# Mutating an antibody Fv against a Glaciimonas NTP pyrophosphatase

A methionine in a lysine-bearing strand marked this site, offering an antibody both a hydrophobic side chain and a backbone to pair with. The target was a putative house-cleaning NTP pyrophosphatase of the Maf/HAM1 superfamily from Glaciimonas. All structures and binding outcomes here were computed, not measured.

Target: MNDTQNLPPLPDRLSVDPRSPYHNAAIFEHHVGIKLNDKERFDVEEYCISEGWIKVAAGKALDRNGNPLMTKVKGTVEAFYR

Starting Fv: VH: QVQLQESGPGLVKPSETLSLTCTVSGGSLSSDEQSWGWIRQPPGKGLEWIGSIYYTGVTFYNPSLKSRVTISVDTSKNQFSLKMNSMTAADTAVYYCARLGDDSDDPGTIDLDGYFEYWGQGTLVTVSS VL: QSALTQPPSVSGAPGQRVAISCTGSSANIGAYDDVHWYQQLPRTAPKLLIYGSNKRPSGVPDRFSGSQSGTSASLVITGLQPEDEADYFCQSFDDDDLRVVFGTGTKVTVL

A model of the two together, with the target as the first chain:
């Protein structure tokens, strides 16, 4: 069975955080890969293709509530199913 | 129009602590909206980042200096500061304070790869007995 | 280790084009589209010249341009002028060490 027959389209912006308005649980039933500047990244918390960035954790830094601080890494973003 | 001015001693004895203050004028110092850095330059040499303090209060330091550096903000005085312990002759440099450019709109996001938009004039610190 | 590599000096006559390279690694320039450049006139503080690899702040002439590819970046000055004689430094962020890194600096001489 060809898995590509049932894959939802990957959106312009996607977050792994279930609380984000950019989260999509149906997509995360599959394995998503992300490239930034033609190099695959495995630490991506959120991406946006049209704005050209990914969000990754800013080291181990935390905000006042103990949540990880994020940093945007700018570049050409490609998302794909593995 | 933001201006930054470093102040502190120009001469420090070996093993003592350097304490520098950067006074911000032409704007306000706010931990919610502004991020700041310290950079140094030995005479005739290149630039070395010391550390940054972000609008969230979080600090990042040059790993080679981290054990002896503290950066803090005093918004009531429109100031931020650098303390560096255990000074040696290798620490003789012009010390600059700077404001990071702010391109981060999102809550819980800081720009680790950000640029230094405005610089103070620099202050020479000589470490000598 | 903790510095991006730049040529120590470049020179050109007025009106010519000079290019300054800034070479890093996959952990810094190769990981980010976010190289910055600073101009330091003699006996003055550095001044932001290019940010985000190719953007000019207000007041920087369009004869200054930046680009990056792979693990390297370049600053190009076209129409070289006597007031461009200065030191130029690149900046990136190193993702392995979580540190800001500057280039070794390039002195531009106008002949």
């Amino acid at each position: 069975m060809n898995d590509t027959q049932n894959l939802p389209p990957l959106p312009d912006r996607l977050s792994v955080d279930p609380r984000s308005p950019y989260h999509n649980a149906a997509i995360f039933e599959h394995h998503v890969g992300i490239k930034l500047n033609d190099k695959e990244r495995f630490d991506v918390e959120e991406y946006c293709i049209s704005e050209g960035w990914i969000k990754v954790a800013a080291g181990k830094a935390l905000d006042r509530n103990g949540n990880p601080l994020m940093t945007k890494v700018k570049g050409t973003v490609e998302a794909f199913y593995r | 129009q933001v201006q930054l001015q470093e102040s502190g001693p120009g001469l420090v004895k070996p093993s003592e602590t350097l304490s520098l203050t950067c006074t911000v004028s032409g704007g306000s110092l706010s931990s919610d909206e502004q991020s700041w850095g310290w950079i140094r330059q030995p005479p005739g040499k290149g630039l070395e980042w010391i550390g940054s303090i972000y609008y969230t209060g979080v600090t990042f330091y040059n790993p080679s200096l981290k054990s002896r550096v503290t950066i803090s903000v005093d918004t009531s005085k429109n100031q931020f500061s650098l303390k560096m312990n255990s000074m040696t002759a290798a620490d003789t440099a012009v010390y600059y304070c700077a404001r990071l450019g702010d391109d981060s709109d999102d809550p819980g996001t800081i720009d680790l790869d950000g640029y230094f938009e405005y610089w103070g004039q620099g202050t020479l610190v000589t470490v000598s007995s | 280790q903790s510095a991006l590599t730049q040529p120590p000096s470049v020179s050109g006559a007025p009106g010519q084009r000079v290019a300054i390279s800034c070479t890093g690694s996959s952990a810094n320039i190769g990981a980010y589209d976010d190289v910055h450049w600073y101009q330091q006139l003699p006996r003055t503080a550095p001044k932001l010249l290019i940010y985000g690899s190719n953007k000019r702040p207000s007041g920087v002439p369009d004869r200054f341009s930046g680009s990056q590819s792979g693990t390297s970046a370049s600053l190009v000055i076209t129409g070289l002028q006597p007031e461009d004689e200065a030191d130029y430094f690149c900046q990136s962020f190193d993702d392995d060490d979580l540190r800001v890194v500057f280039g070794t600096g390039t002195k531009v001489t106008v002949l």

HC and LC denote the antibody's heavy and light variable domains, each numbered sequentially. In the starting model, CDR-H3 lay along the target strand from Met70 to Lys74, CDR-H2 covered target Ala58, Ala61 and Leu69, and CDR-L1 reached target Asn37, Val73 and Lys74.

## HC D106M/D111T with LC D95L

This variant ranked lower than the starting design. In CDR-H3, HC Asp106 had formed salt bridges with target Lys55 and Lys72, which methionine could not replace, while HC Asp111 had only grazed target Thr71. Removing LC Asp95 from beside the like-charged target Asp43 apparently did not compensate. The variant had no reliable pose.

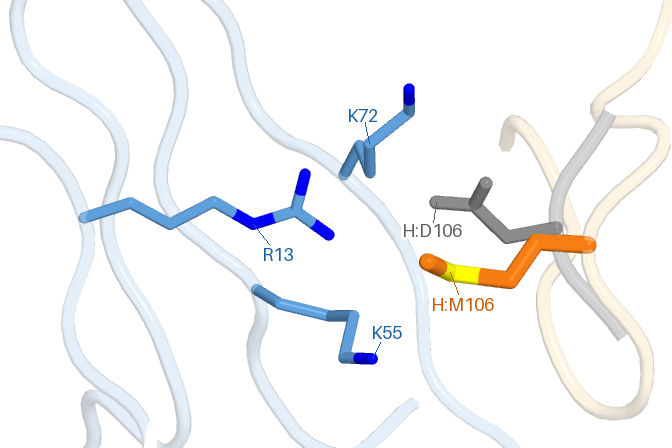
HC D106M is shown with the old side chain in gray, the new in orange, and target Arg13, Lys55 and Lys72 in blue. In every panel, a dashed line is a polar contact in that particular model; a bond that most other predictions lack is treated as absent in the text.

## HC F60N with LC D33L

Predicted binding was far weaker than for the starting design. HC Phe60 in CDR-H2 had rested against target Ala58 and Ala61, and LC Asp33 in CDR-L1 had hydrogen-bonded to target Asn37. The pair made a hydrophobic contact polar and a polar contact hydrophobic, and either might explain why the model could not settle on a placement.

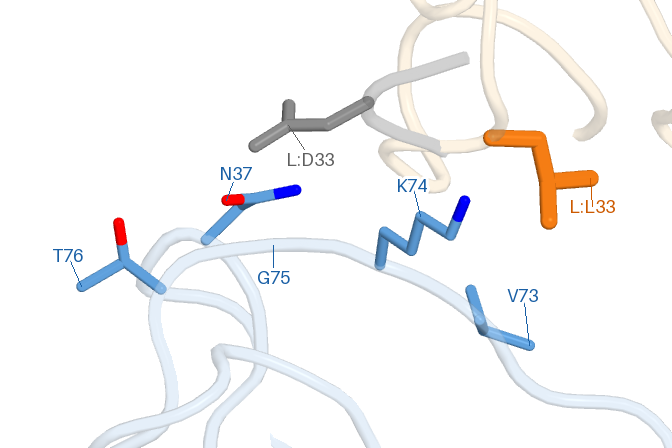
LC D33L is laid onto the earlier design's pose, near target Asn37, Val73 and Lys74.

## HC G108K with LC A31D

These mutations scored below the starting design. HC Gly108 had paired its backbone with that of target Met70, and LC Ala31 had brushed target Leu36, Arg41 and Val73. Charged side chains may have fitted poorly in place of such small residues, but the new geometry was too uncertain to tell.

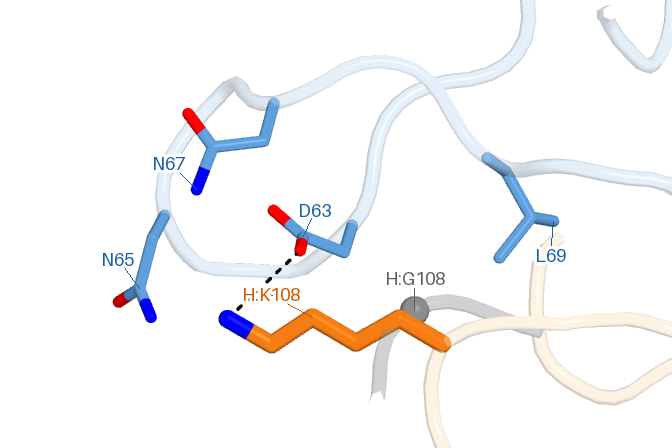
HC G108K appears with target Asp63, Asn65, Asn67 and Leu69.

## HC D106Y/D111Y

The double tyrosine variant came out far behind the start in the prediction. It gave up the HC Asp106 salt bridges and added bulk at HC 111, near target Thr71. No dependable pose emerged, though stripping negative charge from a loop facing lysines was a plausible cause.

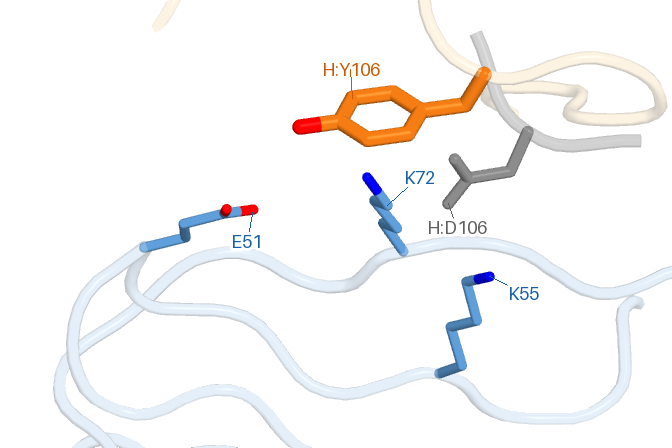
HC D106Y is overlaid on the earlier design's pose, with target Glu51, Lys55 and Lys72.

## HC D103N/T109K with LC A31E

This set was predicted to impair binding severely relative to the start. HC Asp103 had formed a salt bridge with target Lys74, and HC Thr109 had sat close to target Lys55 and Lys72, so the HC mutations probably traded attraction for repulsion. With no trustworthy complex, the effect of the larger, acidic LC Glu31 remained unclear.

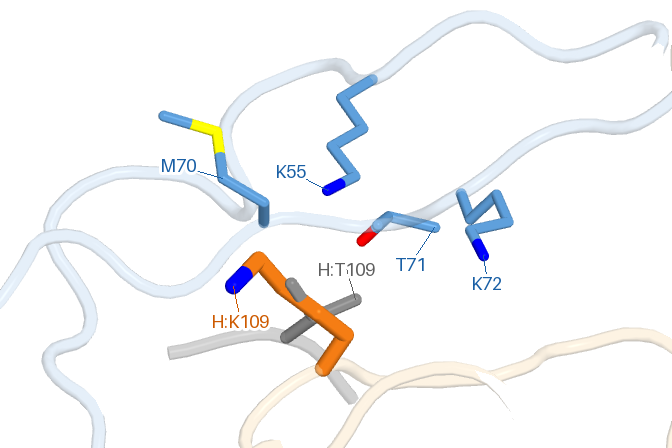
HC T109K is drawn beside target Lys55, Met70, Thr71 and Lys72.

## HC D106L/T109R

The pair ranked far below the starting design. Leucine removed the acid that had engaged target Lys55 and Lys72, while arginine brought positive charge to the same neighborhood. An electrostatic mismatch seemed likely, although the variant could not be placed reliably.

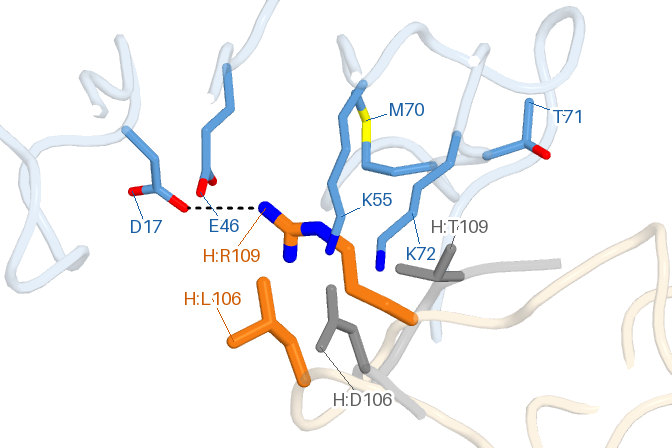
HC D106L/T109R is shown with target residues including Lys55, Met70 and Lys72.

## HC G108S/I110T with LC L98R

Predicted binding was much weaker than at the start. HC Gly108 and Ile110 had both bonded to the backbone of target Met70, with the isoleucine also contacting target Ala58. Smaller, polar threonine may have supported that arrangement poorly. LC Leu98 in CDR-L3 had only skimmed target Gly59, and no clear pose showed where its arginine replacement went.

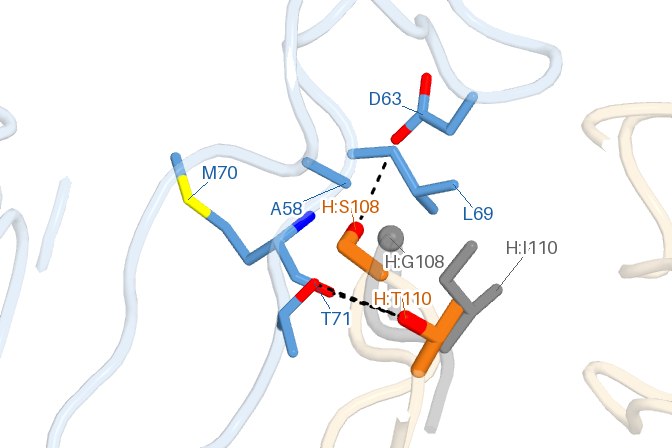
HC G108S/I110T appears among target Ala58, Leu69, Met70 and Thr71.

## HC G108A/T109I with LC A31G/D95E

This variant scored far below the starting design. The HC mutations added nonpolar bulk along target Met70, LC A31G removed a methyl group near target Val73, and LC D95E retained the charge that had sat near target Asp43. The pose was unresolved, and the old contacts did not explain so large a drop.

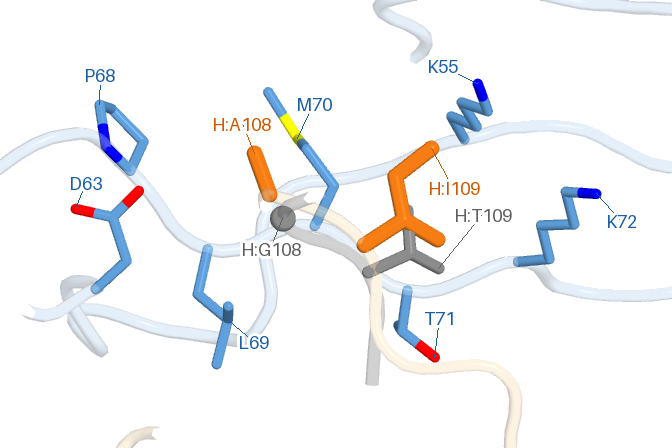
HC G108A/T109I is drawn with target Lys55, Asp63, Leu69 and Met70.

## HC V58T/G108D with LC G30K/Y32A

The prediction put this variant behind the start. HC Val58 had packed against target Leu69 and LC Tyr32 against target Val73, so the replacements offered less hydrophobic surface. HC G108D put a charge where the loop met target Met70, while LC Gly30 had lacked a regular partner. The placement was uncertain, and no single cause stood out.

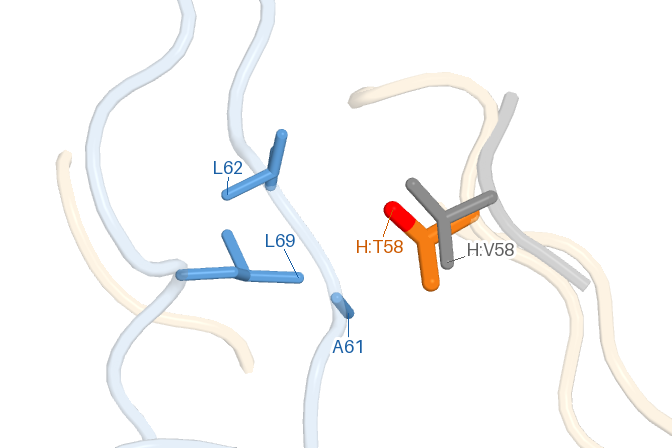
HC V58T is shown near target Ala61, Leu62 and Leu69.

## HC Y55F/G108N/T109V

This variant ranked higher than the start and became the best design so far. HC Val109 packed against target Lys55 and Met70, which threonine had only brushed. Valine has a methyl in place of threonine's hydroxyl, which plausibly suited the methionine and the lysine's aliphatic stem. HC Asn108 preserved the backbone bond to target Met70, and HC Phe55 in CDR-H2 grazed target Arg64 as tyrosine had. The mutations were carried forward together, their separate contributions unknown.

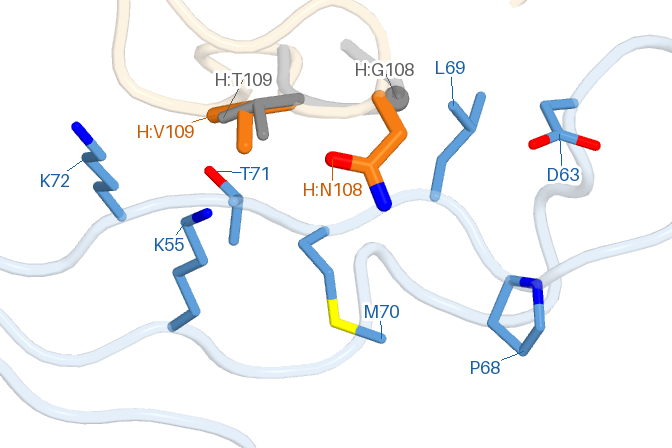
HC G108N/T109V appears with target Lys55, Asp63, Met70 and Lys72.

## HC F60Y with LC Y32G/D33N/D95S

Predicted binding was stronger than for the best design so far, and all four mutations were kept. HC Tyr60, with its added hydroxyl, exchanged packing on target Ala61 for a hydrogen bond to target Thr71. LC Ser95 bonded to the backbone of target Lys74, whereas the aspartate had by then lacked a steady partner. LC Gly32 gave up the packing on target Val73, and both it and LC Asn33 lightly touched target Lys74.

The pose also shifted. HC Ile110 gained a backbone bond to target Lys72, HC Asn108 met target Asp63, and HC Val58 moved from target Leu69 to Ala58. Salt bridges from HC Asp103 to target Lys74 and HC Asp106 to target Lys55 disappeared, suggesting that better hydrogen bonding along the strand outweighed them.

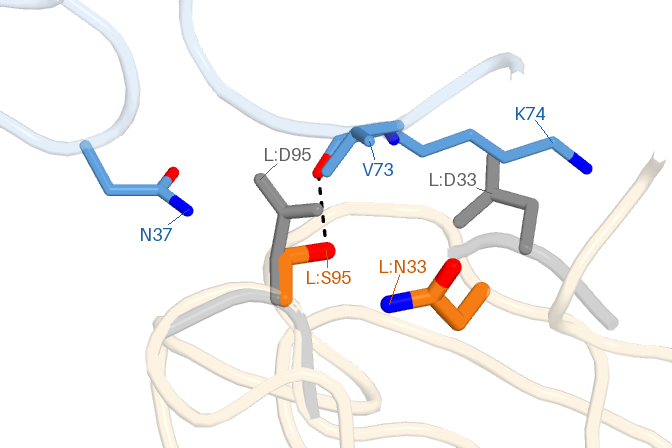
LC D33N/D95S is shown with target Asn37, Val73 and Lys74, with the old binder laid onto the new pose.

## HC Y60P/D106Q with LC S26R/N33Y

This set scored far below the best design so far. Proline removed the HC Tyr60 hydrogen bond to target Thr71 and may have distorted the local backbone. HC Asp106, LC Ser26 and LC Asn33 had made only glancing contact with target Lys55, Asn37 and Lys74, respectively, but without a credible pose their replacements could not be cleared.

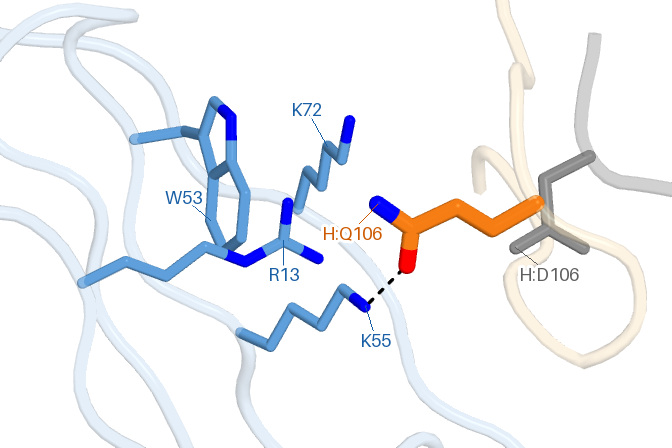
HC D106Q is drawn with target Arg13, Trp53, Lys55 and Lys72.

## HC D32W/Y60K with LC A31T/S95I

These mutations were predicted to impair binding greatly. HC Tyr60 had hydrogen-bonded to target Thr71, LC Ser95 to the target Lys74 backbone, and LC Ala31 to the target Gly75 backbone. Changing them together probably disrupted that network, and no stable placement was found. HC Asp32 in CDR-H1 had been only a marginal neighbor of target Arg64.

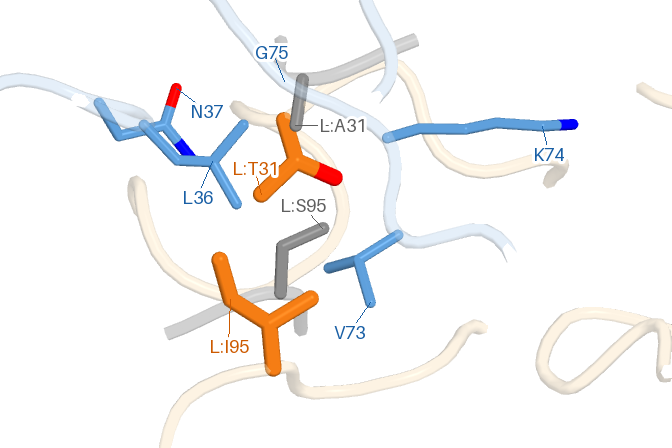
LC A31T/S95I appears beside target Asn37, Val73, Lys74 and Gly75.

## HC F55W/I110L with LC L98F

The variant ranked lower than the best design so far. HC Trp55 lay against target Arg64, where phenylalanine had grazed target Leu69, and LC Phe98 retained leucine's contact with target Val73. HC Leu110 kept the backbone bonds to target Met70 and Lys72 but packed against Leu69 instead of Thr71. Isoleucine's beta-branching may have suited the strand pairing better, though the contacts gave no clear explanation.

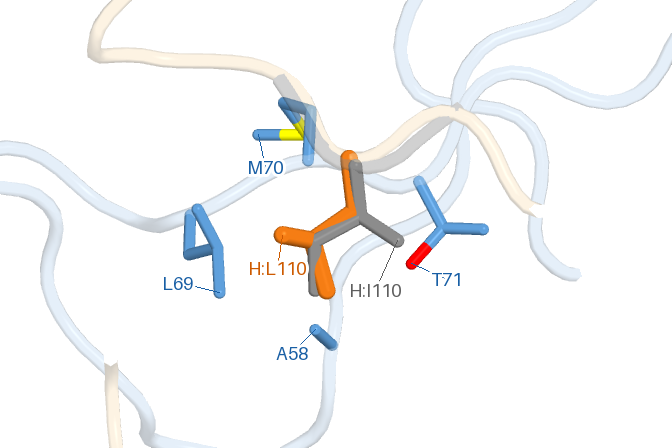
HC I110L is shown with target Ala58, Leu69, Met70 and Thr71.

## HC N108S/D113L

In the prediction, this pair came out far behind the best design so far. HC Asp113 in CDR-H3 had formed a salt bridge with target Lys74, which leucine could not do. Serine also had less reach than HC Asn108, which had leaned on target Asp63 and Leu69. Either loss might explain the lack of a convincing pose.

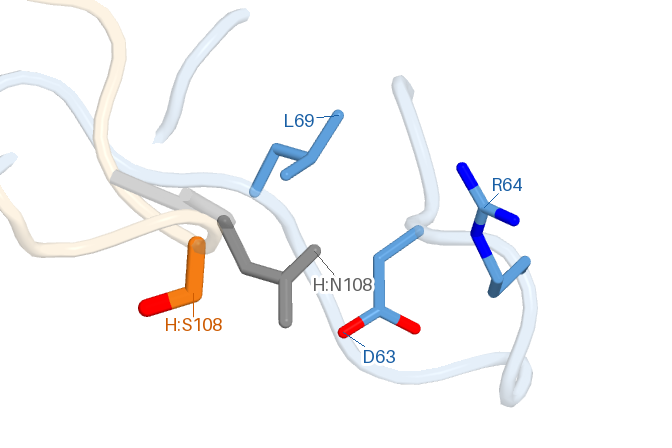
HC N108S is drawn near target Asp63, Arg64 and Leu69.

## HC D113E with LC A31V/N33D

Predicted binding was far weaker than for the best design so far. HC Glu113 maintained the salt bridge to target Lys74, and LC Asp33 packed against that lysine. However, LC Val31 contacted target Gly75 without alanine's backbone hydrogen bond, and HC Asp111 lost a salt bridge to target Lys72. These losses seemingly outweighed a restored bridge from HC Asp106 to target Lys55 and a new hydrogen bond from LC Ser95 to target Asn37.

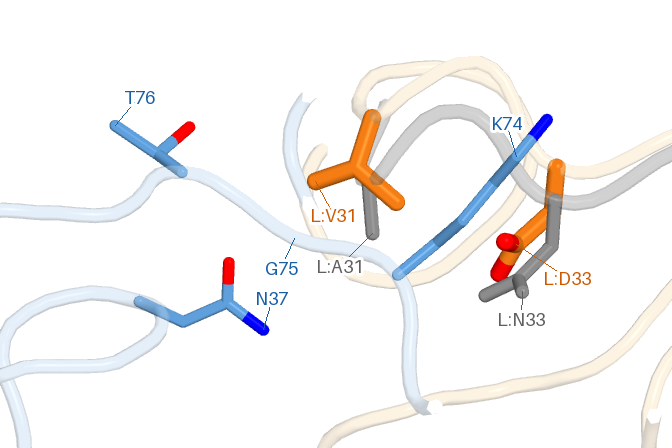
LC A31V/N33D appears with target Asn37, Lys74, Gly75 and Thr76.

## HC G57I/E117D

This pair scored above the best design so far and was carried forward. HC Ile57 in CDR-H2 lightly touched target Ala61, Leu62 and Leu69, where glycine had made no lasting contact. HC 117 had no steady partner as either acid. Nearby, HC Phe55 took over from HC Thr56 against target Leu69 and HC Tyr60 packed against target Thr71, while LC Asp96 gained a salt bridge to target Lys39. The benefit may therefore have been largely indirect.

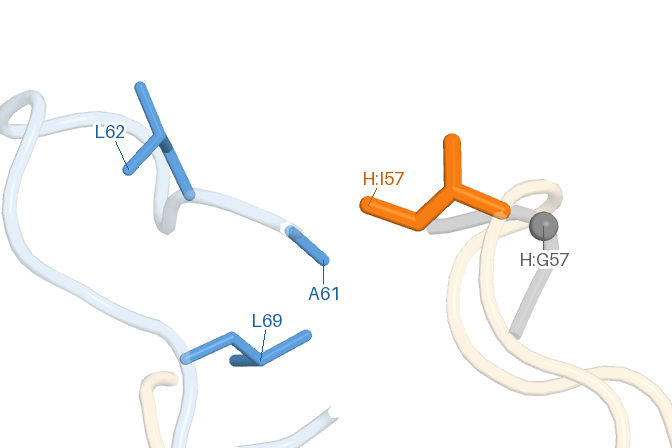
HC G57I is shown beside target Ala61, Leu62 and Leu69.

## HC N108Y/D113N

These mutations were predicted to impair binding relative to the best design so far. HC Tyr108 packed against target Asp63 and Arg64 and hydrogen-bonded to target Asn65, but lost asparagine's backbone bond to target Met70. Neutral HC Asn113 let go of target Lys74, and the bridge from HC Asp111 to target Lys72 vanished too. New loop contacts apparently did not repay the losses along the strand.

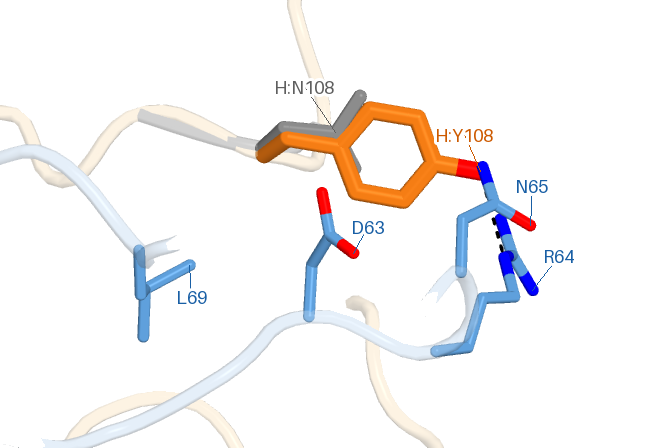
HC N108Y is drawn with target Asp63, Arg64, Asn65 and Leu69.

## The resulting design and what the predictions favored

The best design overall combined HC Y55F/G57I/F60Y/G108N/T109V/E117D with LC Y32G/D33N/D95S. It ranked far higher than the start, with a confidently predicted interface.

Final Fv: VH: QVQLQESGPGLVKPSETLSLTCTVSGGSLSSDEQSWGWIRQPPGKGLEWIGSIYFTIVTYYNPSLKSRVTISVDTSKNQFSLKMNSMTAADTAVYYCARLGDDSDDPNVIDLDGYFDYWGQGTLVTVSS VL: QSALTQPPSVSGAPGQRVAISCTGSSANIGAGNDVHWYQQLPRTAPKLLIYGSNKRPSGVPDRFSGSQSGTSASLVITGLQPEDEADYFCQSFDSDDLRVVFGTGTKVTVL

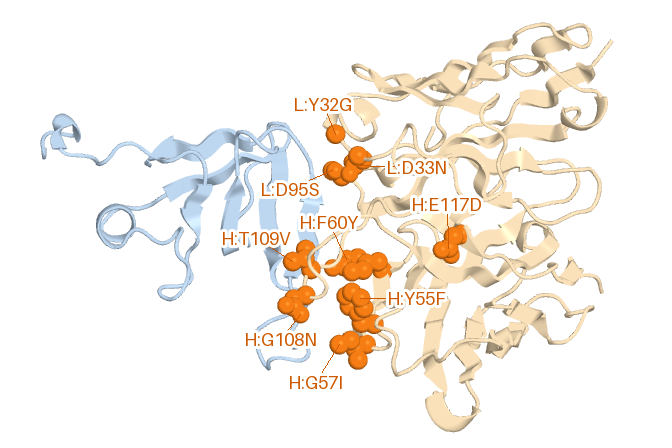
The whole final complex is shown with the target in pale blue, the binder in pale orange, and side chains that differ from the start as orange spheres.

The predictions favored a binder that followed the target from Met70 to Gly75 with hydrogen bonds. HC Asn108 and Ile110 paired with the target backbone, HC Tyr60 bonded to target Thr71, and the small LC Ser95 and Ala31 continued the pattern at target Lys74 and Gly75. Hydrophobic side chains surrounded these bonds: HC Val109 on target Met70, HC Phe55 and Ile110 on Leu69, HC Val58 on Ala58, HC Leu112 on Thr71, and LC Leu98 on Val73. Acids met the target's basic residues, with HC Asp111 at Lys72, HC Asp113 at Lys74, HC Glu33 at Arg64 and LC Asp96 at Lys39.

The predictions disfavored variants that put positive charge at HC 109, removed the aromatic ring at HC 60, replaced the aspartates at HC 106, 111 or 113, or altered HC Ile110 or LC Ala31. Because every variant combined mutations, these preferences were inferences. Taken together, they favored preserving the backbone pairing and its neighboring acids over adding bulk to reach new contacts.